The target is the addiction module toxin RelE from Bacteroidota.

Target sequence: MNVEIVISDNFRREAKKYLKKFRSLKEELAAFQESLLINPKQGVRITESVFKVRLSSKSKGKGKSGGFRIITYVVEVIEDENNHLQTVVTLLSIYDKSEISTLSDSEIKALIDDLEAIEGEETDDV

Starting minibinder sequence: QLDYSEEELARIAQRFLNILGPMLQRIRRLADQGGDPEEIRKQYKEYRKLRRLMIRQLQRREFLFQ

Computed backbone of the complex, before any changes:
């Protein structure tokens, strides 16, 4: 099983903000990235392809409402010739649980829809 | 700080192509076989999302937290 991890513009923007405030977050995100290589479908499933993952942070202290949440979008691709599974995990959002309790289904859908922001062109190139 | 050599970027790009290529081939096969137009459209939308994400990642040379 091969896992690729990619980030959305939204996740990049949100993470940049938190990385300035929470010094331990860089190492905590790196460890999370490594864990995704082993288990790309971790956390609580929200929809067929979307998961919510709890990320504890030493910079934020303890408690059920502490830490961060990460929203992932997981797509599996099977190569027809060799049946190799390729899993792509897109990091959609990271938020501070103390500021936002959760994202709604419509907010998550908007983040997924934003991934294809280029309108009007469909081509067959690679 | 993300400093990738030209060789490292080529390897990453090849891994991305190894994902995108089969996706596009599957879509073309479905179209050639007269598959459901809605299913073809859905798979093409997934392909476009992923292609855009991967291209942007290569252009920005930002590969998560290292």
């Amino acid at each position: 099983m091969n896992v690729e991890i990619v980030i959305s513009d939204n996740f990049r923007r949100e993470a940049k903000k938190y990385l300035k405030k929470f010094r331990s977050l860089k190492e905590e995100l790196a460890a999370f990235q490594e864990s995704l290589l082993i288990n790309p479908k971790q956390g609580v499933r929200i929809t067929e392809s979307v998961f919510k993952v709890r990320l504890s942070s030493k910079s934020k202290g303890k408690g059920k409402s502490g830490g961060f949440r990460i929203i992932t979008y997981v797509v599996e691709v099977i190569e027809d010739e060799n049946n190799h599974l390729q899993t792509v995990v897109t990091l959609l959002s990271i938020y501070d649980k103390s500021e936002i309790s959760t994202l709604s289904d419509s907010e998550i859908k908007a983040l997924i829809d934003d991934l294809e922001a280029i309108e009007g062109e469909e081509t067959d190139d690679v | 700080q993300l400093d990738y050599s030209e060789e490292e970027l080529a390897r990453i790009a090849q891994r991305f192509l190894n994902i995108l290529g089969p996706m596009l081939q599957r879509i073309r096969r479905l179209a050639d076989q007269g598959g459901d137009p809605e299913e073809i459209r859905k798979q093409y939308k997934e392909y476009r999302k992923l292609r855009r994400l991967m291209i942007r990642q290569l252009q920005r040379r930002e590969f998560l937290f290292q």

All structures and binding outcomes described here were computed, and none was measured.

## Mutant 1: R60L

In models of the complex, R60L bound far less favorably than the starting design and was dropped. Binder Arg60, in helix 2, had formed a salt bridge with target Asp9 while lying against the like-charged Arg12. The mutant could not be placed reliably, so its contacts are unknown, but a purely aliphatic side chain may suit this charged patch poorly.

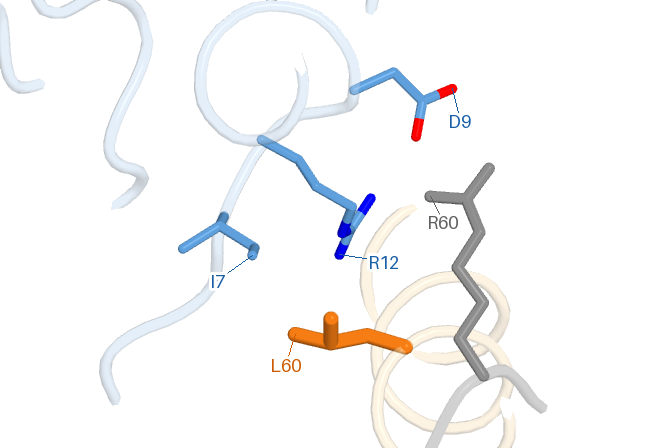
R60L laid onto the earlier pose, with the old side chain gray, the new one orange, and target Ile7, Asp9 and Arg12 blue. Throughout, dashed lines are the polar contacts of just the one model drawn; only those that persist from model to model count as bonds in the text.

## Mutant 2: R29Y, R56K and R60I

Together, R29Y, R56K and R60I were a large predicted regression, and the starting design stayed. Binder Arg29 had only grazed target Asp80, whereas Arg56 and Arg60 both paired with target Asp9. No dependable complex emerged. Disturbing that charged patch is a plausible cause, though the substitutions cannot be judged separately.

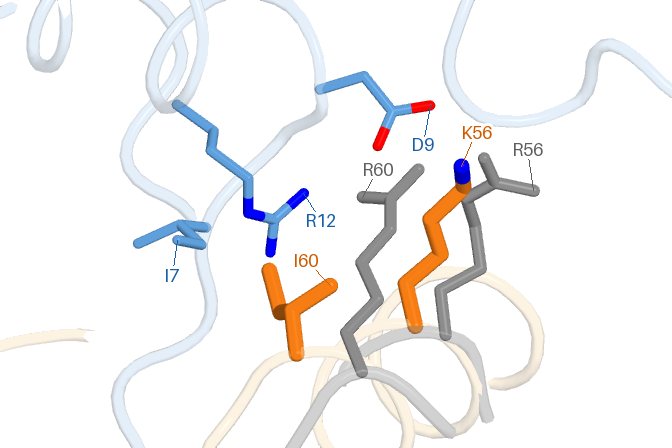
R60I and R56K laid onto the earlier pose, near target Ile7, Asp9 and Arg12.

## Mutant 3: I19R, K49M and Q66E

Introducing I19R, K49M and Q66E greatly weakened predicted binding, and none was kept. Binder Ile19, in helix 1, had rested on target Glu4, Gln86 and Val88. Binder Lys49 had lain along target Ile112, Leu115 and Glu116, while the binder's terminal Gln66 only brushed target Lys26. The mutant's placement was uncertain. Forcing a long, charged arginine against the target's strands may have contributed.

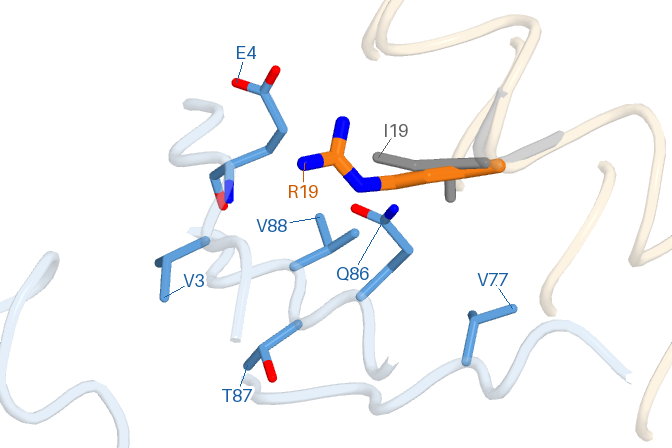
I19R laid onto the earlier pose, among target Glu4, Val77, Gln86 and Val88.

## Mutant 4: R60H

With R60H, predicted affinity improved, giving a new best design so far. Binder His60 still leaned on target Arg12, losing both the salt bridge to target Asp9 and the repulsion from Arg12. Histidine is polar but mostly neutral, which probably suits a site between opposite charges. Elsewhere, binder Arg52 gained a hydrogen bond to the backbone of target Ala117.

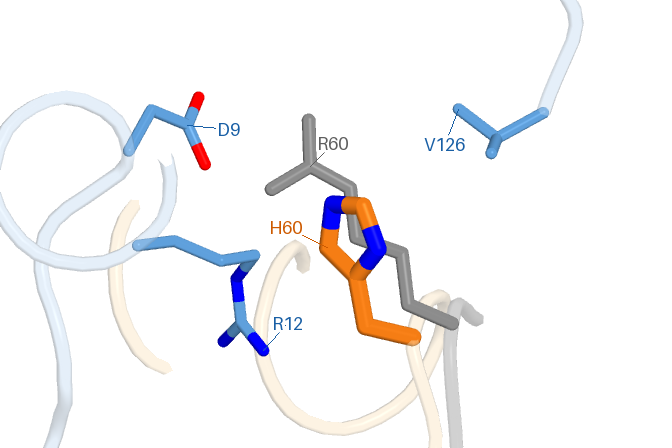
R60H beside target Asp9 and Arg12.

## Mutant 5: I19S and E62R

Making I19S and E62R was predicted to compromise binding severely, so both were discarded. Binder Ile19 had covered target Glu4, Val77, Gln86 and Val88, and binder Glu62 had just reached target Arg12. No trustworthy arrangement was found for the mutant. Serine may have left the valines uncovered, or the new arginine may have repelled Arg12.

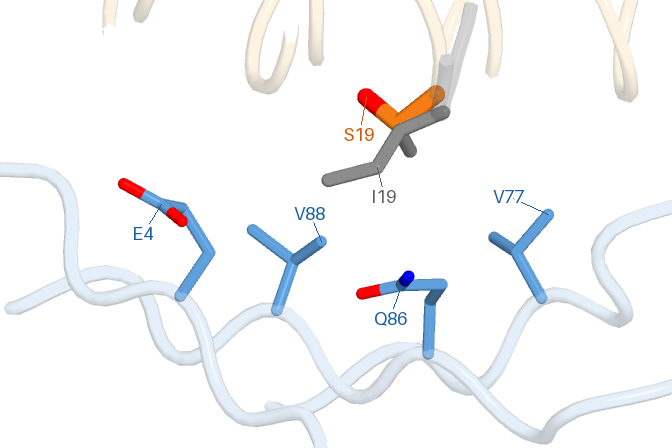
I19S laid onto the earlier pose, facing target Glu4, Val77, Gln86 and Val88.

## Mutant 6: P22I

The complex bearing P22I was predicted to be tighter than with the best design so far, and the substitution was carried forward. Binder Pro22 had touched target Glu79, and isoleucine reached target Val77 as well. That contact need not explain the gain, because proline interrupts helical hydrogen bonding and simply removing it may have steadied helix 1.

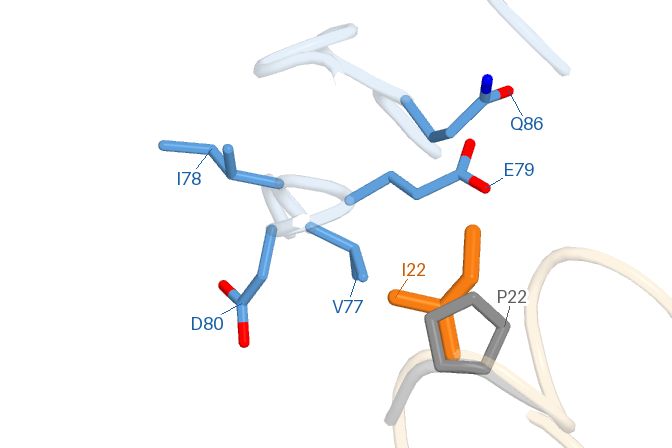
P22I near target Val77, Glu79 and Gln86.

## Mutant 7: R48K

In the modelled complex, R48K bound about as favorably as the best design so far and was not adopted. Binder Arg48, in helix 2, had only skimmed target Glu116, and lysine made no lasting contact. Binder Lys49 picked up a salt bridge to Glu116, with no evident net benefit.

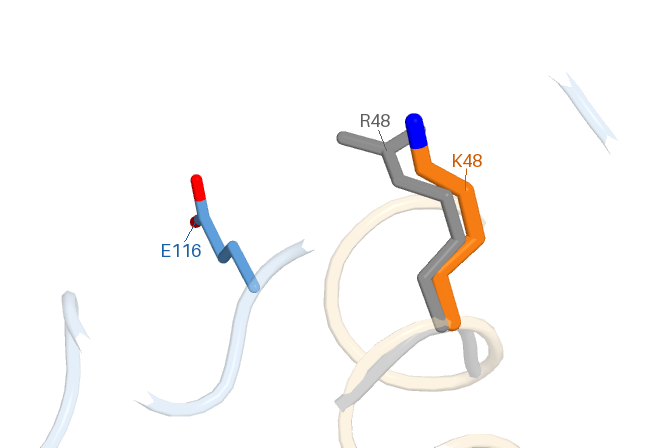
R48K near target Glu116.

## Mutant 8: K49I and Q57D

The pair K49I and Q57D was a predicted improvement on the best design so far, and both were kept. Binder Ile49 stayed against target Leu115 and Glu116 and exchanged Ile112 for Tyr73, a good partner for a hydrophobic side chain. Binder Asp57 retained the hydrogen bond to the backbone of target Ile7, lost that to Ile5, and turned a hydrogen bond with target Arg12 into a salt bridge. The binder also shifted, so neither substitution can take the credit alone.

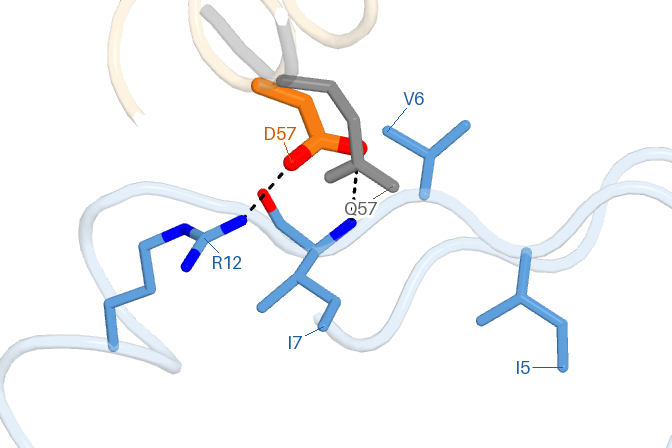
Q57D with target Ile5, Val6, Ile7 and Arg12.

## Mutant 9: L50Y

L50Y sharply weakened computed binding and was rejected. Like leucine, binder Tyr50 sat on target Val75 and Val88, but the binder moved. Its Ile49 and Leu53 lost target Tyr73, and its Met54 slid from target Val88 to Val6. The ring was probably too bulky for the space between helix 2 and the target's strands.

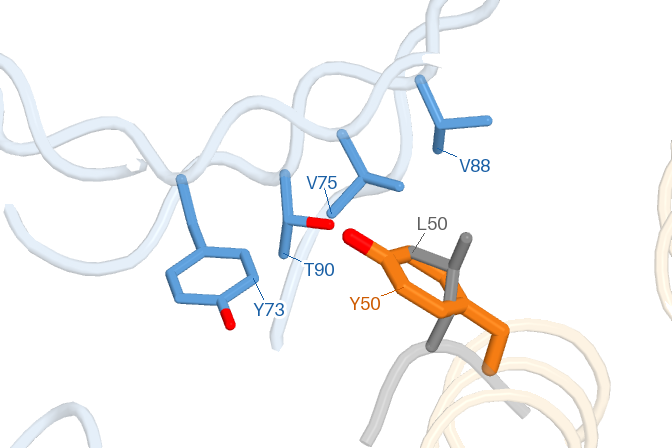
L50Y against target Tyr73, Val75, Val88 and Thr90.

## Mutant 10: R48M

With R48M, predicted affinity was essentially maintained, and the best design so far stood. Neither arginine nor methionine at binder position 48 held a persistent contact with the target, which fits the indifference to charge here.

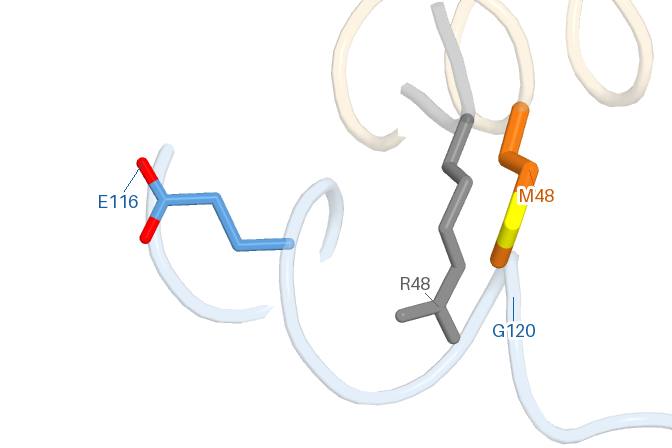
R48M near target Glu116 and Gly120.

## Mutant 11: K45R and F63I

Making K45R and F63I was predicted to leave binding much as it was, and neither was retained. Binder Lys45 had rested against target Glu116, and arginine added salt bridges to both Glu116 and Asp113, without an apparent gain. Position 63, in the binder's tail, had no stable partner before or after.

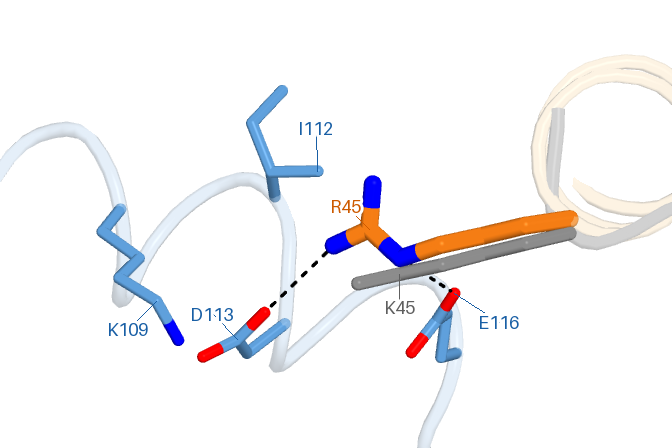
K45R beside target Ile112, Asp113 and Glu116.

## Mutant 12: E46T, L50I and L64P

With E46T, L50I and L64P, the modelled complex was tighter, and this became the best design so far. Binder Thr46 touched target Val75 as glutamate had, but without bringing a charge to that nonpolar surface. Binder Ile50 kept target Val75 and Val88 and added Tyr73. Position 64 in the binder's tail made no regular contact either way. A better fit over the strands seems plausible, but no substitution was isolated.

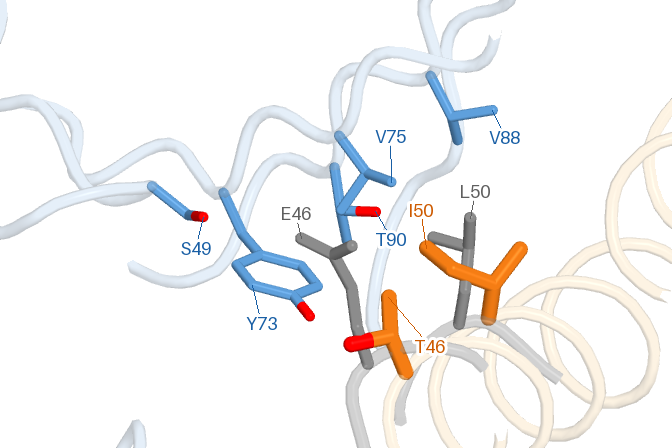
L50I and E46T over target Tyr73, Val75 and Val88.

## Mutant 13: R26E and R61G

In the models, the mutant with R26E and R61G bound less favorably than the best design so far and was set aside. Binder Arg26 had hydrogen-bonded to the backbone of target Ile78 and paired with Asp80. Glutamate lost both interactions and put a like charge beside Asp80. Binder Gly61 gave up arginine's hydrogen bond to the backbone of target Ile5, though it made a backbone hydrogen bond with target Arg12. Either substitution could have been costly.

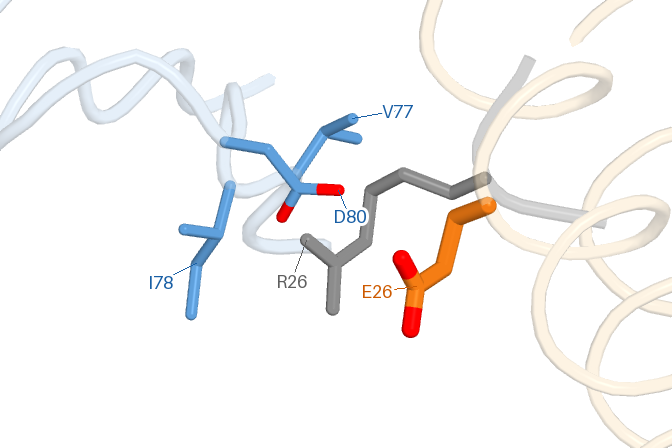
R26E near target Val77, Ile78 and Asp80.

## Mutant 14: I22E

I22E brought no clear predicted change from the best design so far, and isoleucine stayed. Binder Glu22 still touched target Glu79, but lost Val77 and Gln86 and sat near the like-charged Asp80. This tolerance suggests that the earlier gain here owed more to removing proline than to hydrophobic contact.

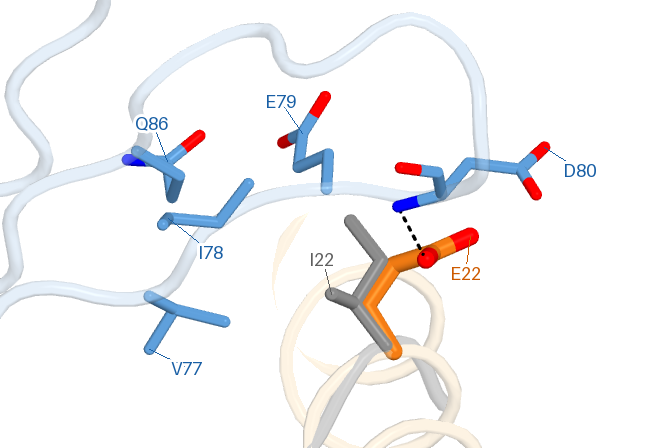
I22E near target Val77, Glu79, Asp80 and Gln86.

## Mutant 15: R52K, D57I and R61Q

Combining R52K, D57I and R61Q greatly weakened predicted binding, and all were dropped. Binder Lys52 lost arginine's salt bridges to target Glu121 and Glu122, bonding instead to the backbone of Asp114 and Ala117. Binder Ile57 kept only target Val6, having no polar group for Arg12 or the Ile7 backbone, and binder Gln61 let go of the target. The binder shifted, and its Phe16 and Ile19 left target Glu4. Several of these losses may have added up.

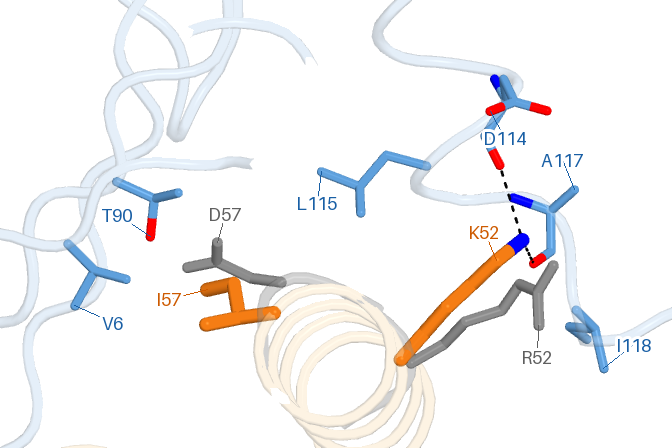
R52K and D57I, with the old binder laid onto the new pose, near target Val6, Asp114, Leu115 and Ala117.

## Mutant 16: D57A

With D57A alone, predicted affinity worsened, so aspartate was retained. Binder Ala57 scarcely reached target Val6 and lost both the hydrogen bond to the Ile7 backbone and the salt bridge to Arg12. The binder's tail gained contacts with target Ile5, Phe11 and Leu19, but these apparently could not replace the polar anchor.

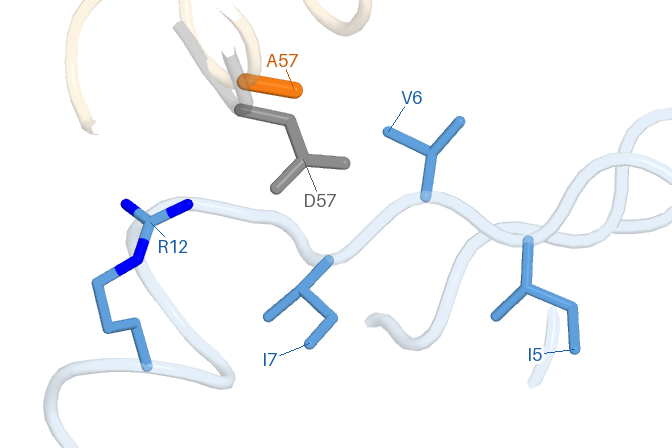
D57A with target Ile5, Val6, Ile7 and Arg12.

## Mutant 17: K45R

Made on its own, K45R was predicted to leave binding practically untouched, and it was not carried forward. Binder Lys45 already formed a salt bridge with target Glu116, and arginine extended the pairing to Asp113. Such surface pairs compete with water, which may be why the addition counted for little.

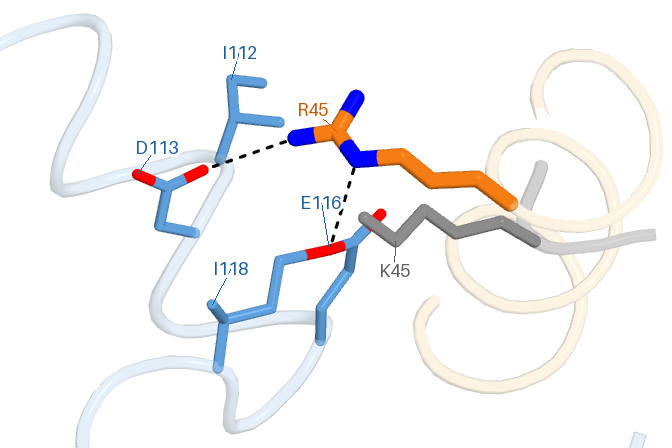
K45R with target Asp113, Glu116 and Ile118.

## Mutant 18: K45R and M54F

The complex bearing K45R and M54F was predicted to be about as tight as with the best design so far, which remained in place. Binder Arg45 again paired with target Asp113 and Glu116. Binder Phe54 kept methionine's contact with target Val88 and added Val6, but binder Phe16 lost Val6 and binder Ile50 lost target Tyr73. The larger ring seems merely to have redistributed the packing.

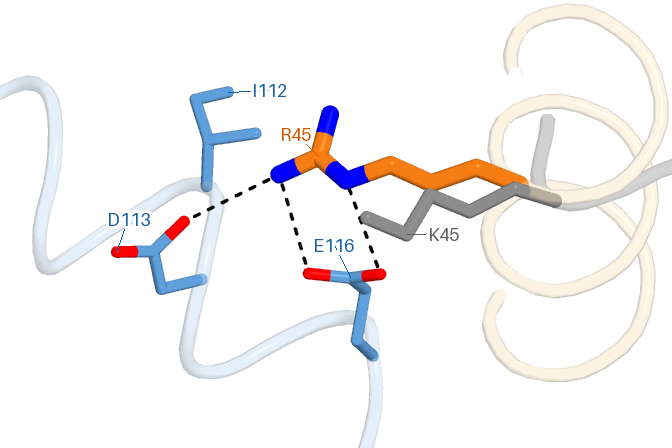
K45R alongside target Ile112, Asp113 and Glu116.

## The final design and what the target wants

The best design overall was mutant 12, which carried P22I, E46T, K49I, L50I, Q57D, R60H and L64P and was predicted to bind far better than the starting design.

Final sequence: QLDYSEEELARIAQRFLNILGIMLQRIRRLADQGGDPEEIRKQYKTYRIIRRLMIRDLQHREFPFQ

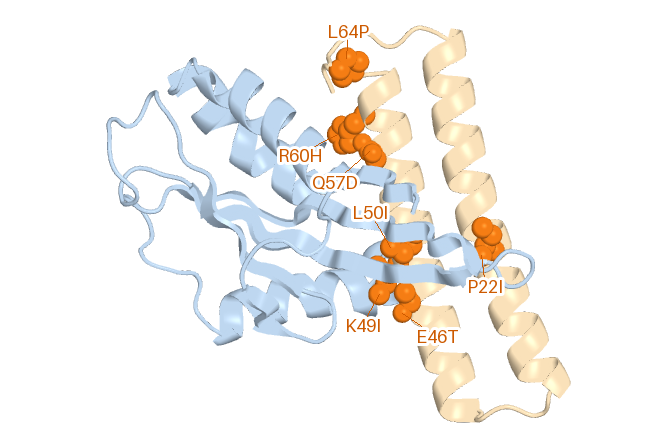
The whole final complex, with the target pale blue, the binder pale orange, and side chains that differ from the start as orange spheres.

The predictions favor a hydrophobic center of moderately sized side chains. Binder Ile49, Ile50 and Leu53 together cover target Tyr73, Val75, Val88 and Leu115, flanked by binder Thr46 and Met54. Tyrosine is to be avoided at position 50. Binder Ile19 also looks worth preserving, although its arginine and serine replacements were only tried alongside other substitutions.

Near target Asp9 and Arg12, the predictions favor polar side chains over aliphatic ones: aspartate at binder position 57, to engage Arg12 and the backbone of target Ile7, and histidine at 60. The target's acidic edges appear to suit binder Arg26, facing Asp80, and Arg52, facing Glu121 and Glu122, though neither was changed alone. Binder position 22 accepts isoleucine or glutamate and is best kept free of proline, while the substitutions tried at 45, 48, 54 and 63 offer no clear predicted gain.